The target was an ArsR family transcriptional regulator from Alphaproteobacteria, possibly a single domain of it.

Target sequence: MTLVPVSKMLTTQQAADILNVSRPFLISLLDRGEIEYSLVGRHRRIQADLLFKYKKERDEKRSKALADLAELDAEYL

Starting antibody Fv (heavy chain H: and light chain L:, each numbered sequentially): VH: QVQLQESGAEVMKPGASVKISCKATGYTFTNYGIEWVKQRPGHGLEWIGEIFPKDGETYYNEKFKGKATFTADTSSNTAYMQLSSLTSEDSAVYYCARSIGPMDYWGQGTTLTVSS VL: DIELTQSPATLSVTPGDSVSLSCRASQSVDVDLHWYQQKSHESPRLLIKYAVLLESGIPSRFSGSGSGTDFTLSINSVETEDFGMYFCQQTKSITVTFGGGTKLEIK

All structures and binding changes here were computed, not measured, and reflect how a predictive model rated each variant's interface.

## Step 1: H:E35L + L:L53A

H:E35, in CDR-H1, only grazed the target's R42, while L:L53, in CDR-L2, lay against the target's helical residues P24, I27 and S28. The variant ranked far worse than the starting design, and no reliable pose was found for it. Alanine probably left the helix poorly covered, and leucine removed a negative charge near an arginine. Either could explain the result.

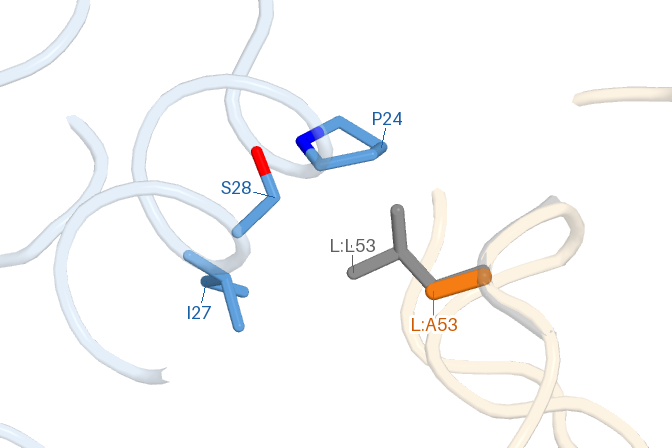
L:L53A near target P24, I27 and S28, overlaid on the earlier pose, with the old side chain gray, the new one orange and target residues blue. Here and below, any dashes link polar atoms that lie close in one sampled model; the text counts only contacts that most of the models share.

## Step 2: L:Y50E + L:T91I

L:Y50, in CDR-L2, packed against target I27 and R44 and hydrogen-bonded to R44. In CDR-L3, the backbone of L:T91 hydrogen-bonded to target R42. Predicted binding was sharply reduced, and the pose became uncertain. Glutamate can pair with arginine, but it would replace little of the ring's nonpolar contact with I27. The bulkier isoleucine may also have disturbed the loop beside R42.

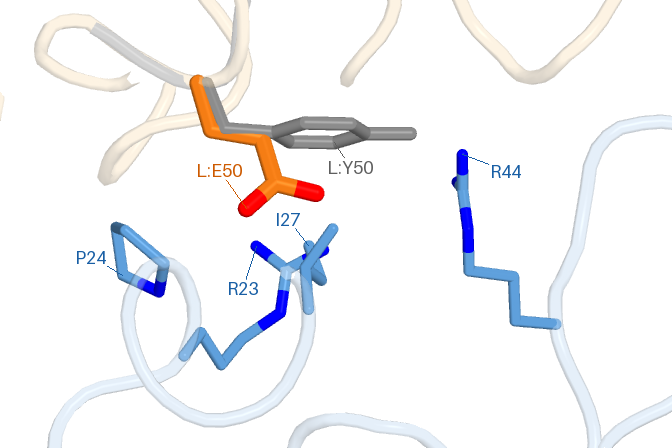
L:Y50E overlaid on the earlier pose, with target R23, P24, I27 and R44.

## Step 3: L:K49R

The framework residue L:K49, just before CDR-L2, formed a salt bridge with D31 on the target helix. With arginine there, the design ranked far worse, and the model could not place it with confidence. The charge was preserved, so the contacts offered no clear explanation. The larger guanidinium group may have fitted poorly among the neighbors it had in this design.

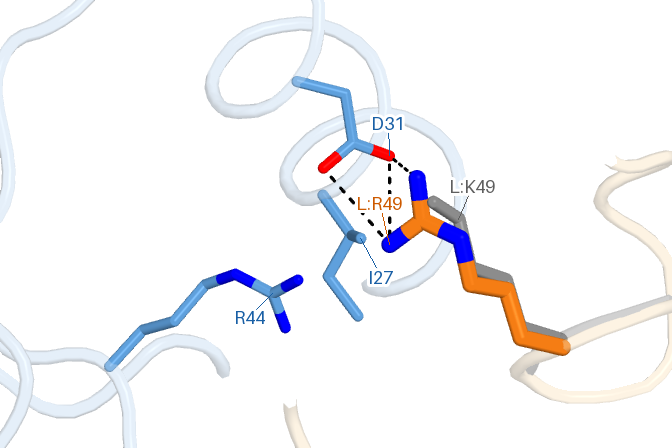
L:K49R with target I27, D31 and R44.

## Step 4: H:S99Y + H:I100E

Both positions lay in CDR-H3. H:S99 made marginal contact with target L39 and R42, and H:I100 hydrogen-bonded to target R44 through its backbone. The pair was predicted to destabilize the complex severely, and no dependable pose emerged. A tyrosine in place of a small serine may have crowded the loop, and any attraction between glutamate and R44 was evidently not enough to rescue the variant.

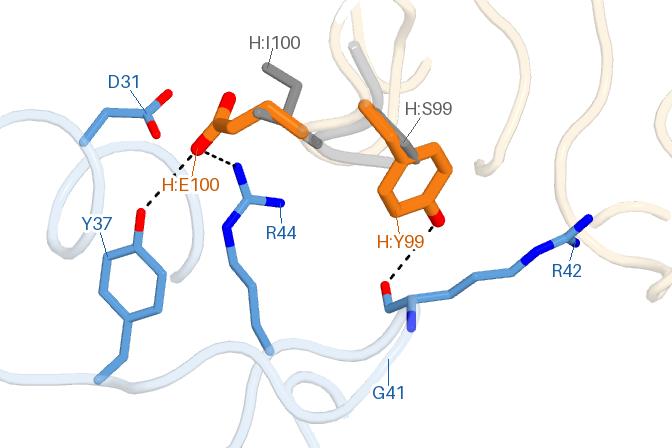
H:I100E and H:S99Y with target D31, Y37, G41, R42 and R44.

## Step 5: H:Y32R + L:V96T

H:Y32, in CDR-H1, rested on L39 in a target strand, and L:V96, in CDR-L3, brushed target R42. These substitutions were predicted to diminish binding. H:R32 still packed against L39 and added a hydrogen bond to target Y37, while L:T96 stayed at the fringe of R42. Elsewhere, the backbone bond from L:T91 to R42 disappeared. An aromatic ring may be a better partner for leucine than a flexible charged chain, though the threonine could also have been responsible.

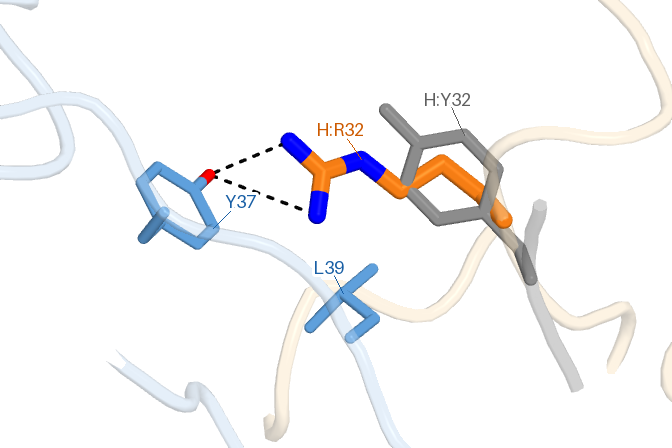
H:Y32R with target Y37 and L39.

## Step 6: H:I100V + L:V52R

H:I100 reached target R44 through its backbone, and L:V52, in CDR-L2, sat against target P24. The combination was predicted to be highly damaging and yielded no trustworthy pose. Valine is a modest change from isoleucine, so suspicion fell more on the arginine, which put a long, charged side chain at a small nonpolar contact. Neither was tested alone.

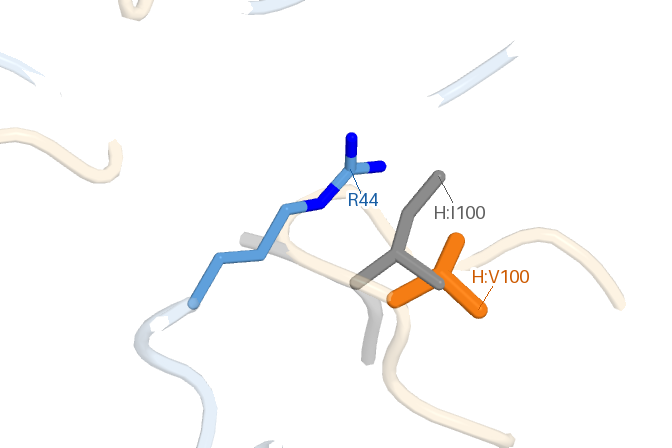
H:I100V with target R44.

## Step 7: L:D32Y + L:S93D

L:D32, in CDR-L1, made a salt bridge with target R23, and the backbone of L:S93, in CDR-L3, hydrogen-bonded to target R42. This variant ranked far below the starting design, which remained the best design so far. Its pose was unresolved. Tyrosine could not supply the negative charge that had paired with R23, a plausible cause, although aspartate might also have altered CDR-L3.

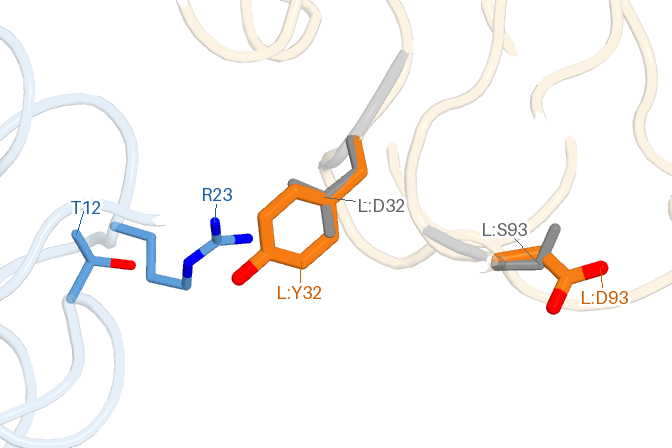
L:D32Y and L:S93D overlaid on the earlier pose, with target T12 and R23.

## Step 8: H:G101L + L:I94G

H:G101, in CDR-H3, was in slight contact with target R42, and L:I94, in CDR-L3, made a backbone hydrogen bond to the same arginine. Predicted binding fell steeply, leaving no credible pose. Leucine added bulk where there had been no side chain, while glycine may have loosened the other loop. Either could have spoiled the site that received R42.

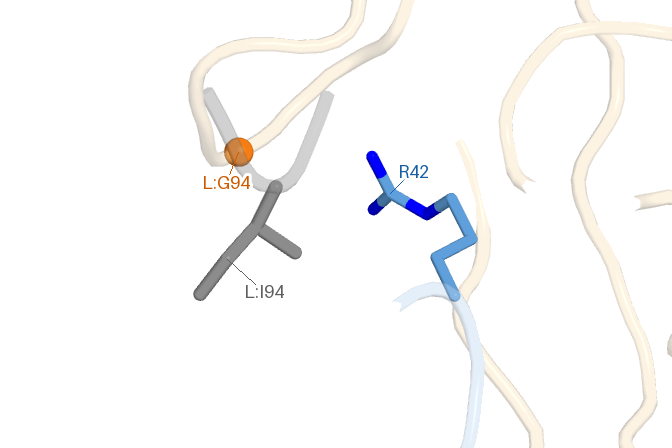
L:I94G overlaid on the earlier pose, with target R42.

## Step 9: H:I100N

H:I100 offered target R44 a backbone hydrogen bond, but its nonpolar side chain could not form one. Asparagine was predicted to boost binding, and this variant became the best design so far. H:N100 kept the backbone bond and also hydrogen-bonded to R44 through its side chain. That added polar contact likely explained the gain, which came despite the loss of the L:T91 backbone bond to target R42. Glutamate and valine had been tried here only alongside other substitutions, so they gave no clean comparison.

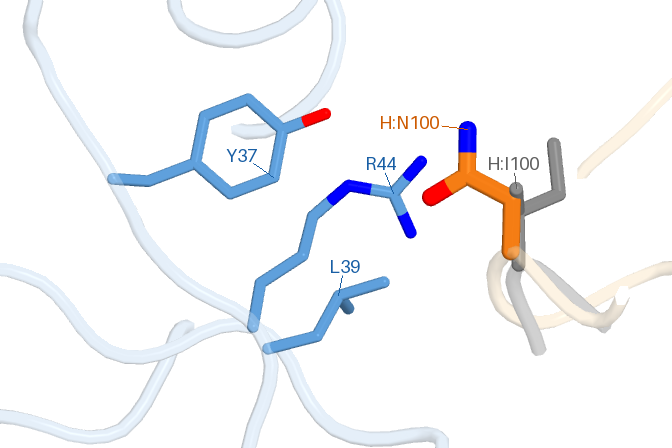
H:I100N with target Y37, L39 and R44.

## Step 10: H:F52L + L:S93G

H:F52, in CDR-H2, packed against G41 in a target loop. By this point L:S93 had no steady contact with the target. The variant ranked better, and both substitutions were carried forward with H:N100. H:L52 still lay against G41, L:G93 remained out of steady contact, and the backbone of H:G101 gained a hydrogen bond to target R42. A smaller residue at either site may have let the target loop settle more snugly, but the credit could not be divided.

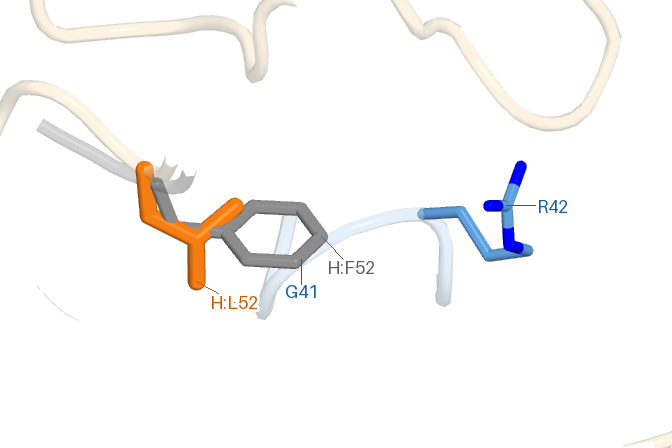
H:F52L with target G41 and R42.

## Step 11: L:V96L

L:V96 had only a glancing contact with target R42. Lengthening it to leucine was predicted to diminish binding greatly relative to the best design so far, and the model settled on no clear pose. Since this was the only change, the position appeared sensitive to size or shape despite its slight contact. Leucine may have intruded on the space for R42 or upset the packing between the antibody chains.

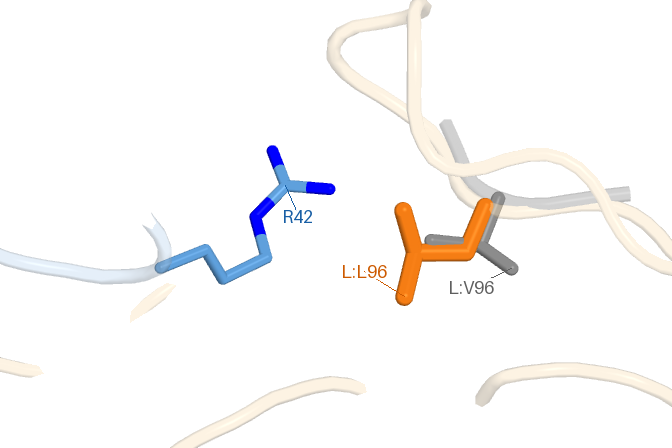
L:V96L with target R42.

## Step 12: H:S99A + L:L53A

H:S99 sat at the margin of target L39 and R42, while L:L53 covered target P24, I27 and S28. The two alanines were predicted to be very damaging, with no reliable pose to inspect. L:L53A had now appeared in two strongly disfavored variants, which suggested that the helix needed the leucine's nonpolar bulk. Both included another substitution, however, and losing the serine hydroxyl may have mattered here.

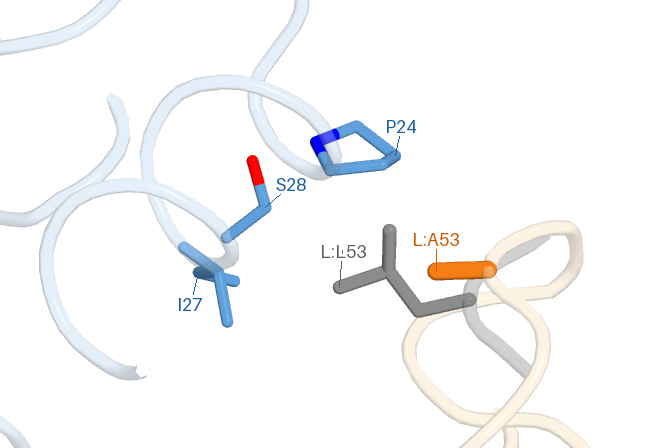
L:L53A with target P24, I27 and S28.

## Step 13: L:K49R + L:E55Q

L:K49 was paired with target D31, and L:E55, in CDR-L2, had no lasting contact with the target. Together the substitutions were predicted to stabilize the complex, giving a new best design so far. L:R49 kept the salt bridge to D31, and L:Q55 made no steady target contact.

The same arginine had ranked far worse in step 3, so its effect depended on context. One possibility was that neutralizing L:E55 removed a competing partner within the antibody and freed the arginine to face D31. The substitutions kept from steps 9 and 10 could equally have made the difference.

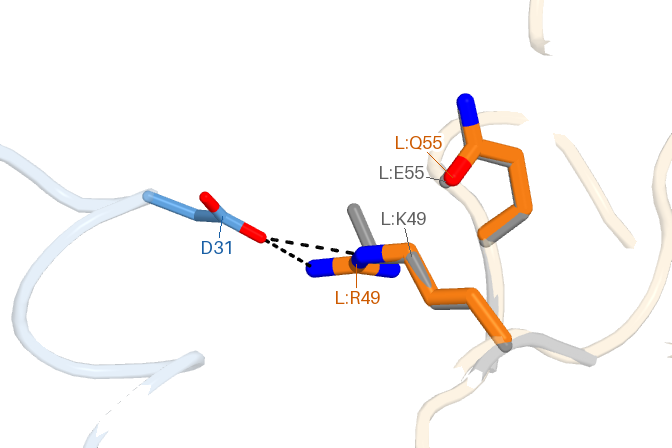
L:K49R and L:E55Q with target D31.

## Step 14: H:L52I + L:Y50F

H:L52 lay against target G41, and L:Y50 packed on target I27 and hydrogen-bonded to R44. Predicted binding was essentially unchanged, and the substitutions were not kept. H:I52 maintained the G41 contact. L:F50 gave up the hydrogen bond but packed against both I27 and R44, while H:G101 gained a backbone-to-backbone bond with target R42. The tyrosine hydroxyl thus seemed dispensable when the ring remained, though the new contacts may have offset its loss.

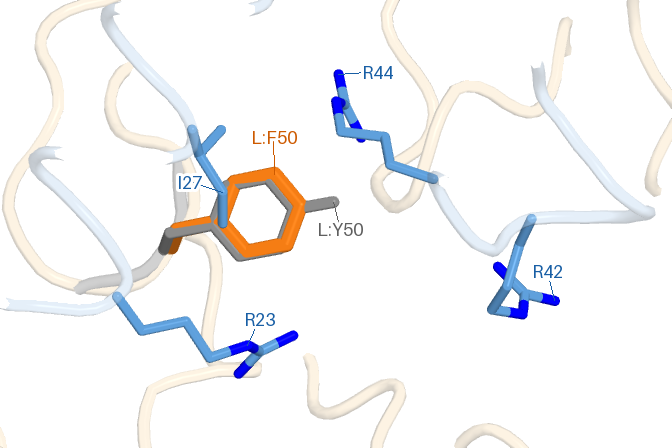
L:Y50F with target R23, I27, R42 and R44.

## Step 15: L:R49K

L:R49 formed the salt bridge to target D31, and this substitution restored the original lysine while leaving L:Q55 in place. It ranked far worse and was discarded. L:K49 still paired with D31, but its positive charge now lay close to target R44, so repulsion may have contributed. Arginine is also positive, but its longer reach and more dispersed charge may have suited this setting better. The comparison showed that the step 13 design depended on L:R49, and that L:E55Q without it was not enough.

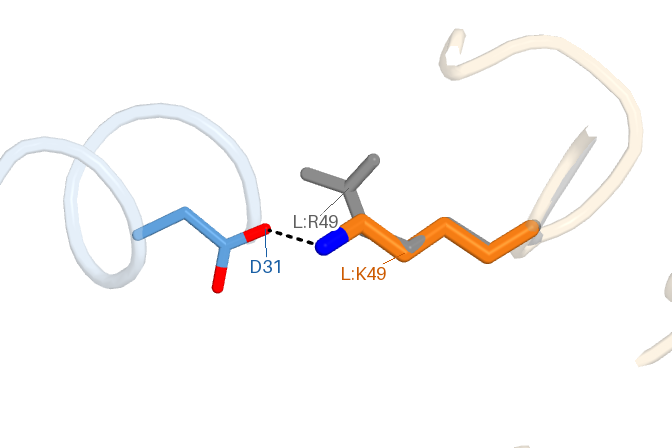
L:R49K with target D31.

## The resulting design and the target's preferences

The best design overall came from step 13 and carried H:F52L + H:I100N + L:K49R + L:E55Q + L:S93G. It ranked far better than the start, and its interface was predicted with confidence.

Final sequence: VH: QVQLQESGAEVMKPGASVKISCKATGYTFTNYGIEWVKQRPGHGLEWIGEILPKDGETYYNEKFKGKATFTADTSSNTAYMQLSSLTSEDSAVYYCARSNGPMDYWGQGTTLTVSS VL: DIELTQSPATLSVTPGDSVSLSCRASQSVDVDLHWYQQKSHESPRLLIRYAVLLQSGIPSRFSGSGSGTDFTLSINSVETEDFGMYFCQQTKGITVTFGGGTKLEIK

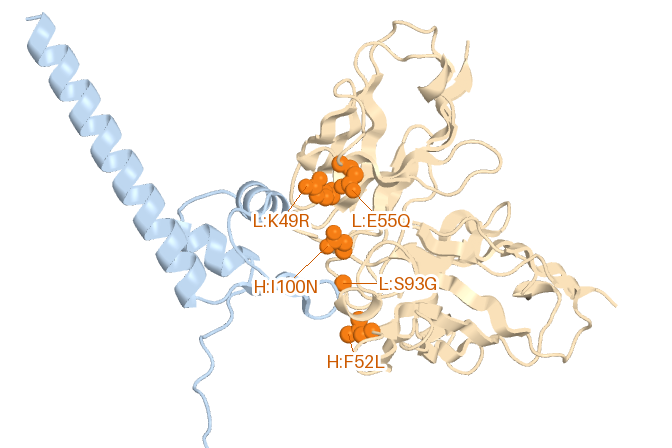
The whole final complex, with the target pale blue, the binder pale orange and the side chains that differ from the start shown as orange spheres.

The predictions favored acidic and polar partners for the target's arginines. R42 formed salt bridges with H:E35 and H:E50, hydrogen-bonded to the H:G101 backbone and packed against L:T91. R23 paired with L:D32. R44 hydrogen-bonded to L:Y50 and H:N100, where a small polar amide was a clear predicted gain over isoleucine. The target's D31 took a basic partner at L:49, with arginine preferred only in the later background that included L:Q55.

Nonpolar contacts completed the modelled interface. L:V31, L:V52 and L:L53 covered the helix around target P24, and an aromatic ring at L:50, either tyrosine or phenylalanine, met I27. On the heavy chain, H:Y32 rested on target L39, and leucine or isoleucine at H:52 suited G41.

The predictions argued against added bulk near target R42, most directly at L:96 and more tentatively at H:99, H:101 and L:91. They also disfavored variants that shrank L:L53, put a charge at L:50, L:52 or H:32, or removed the acid at H:35 or L:32, though all of these came from paired substitutions. Even a swap between lysine and arginine was best judged together with its neighbors.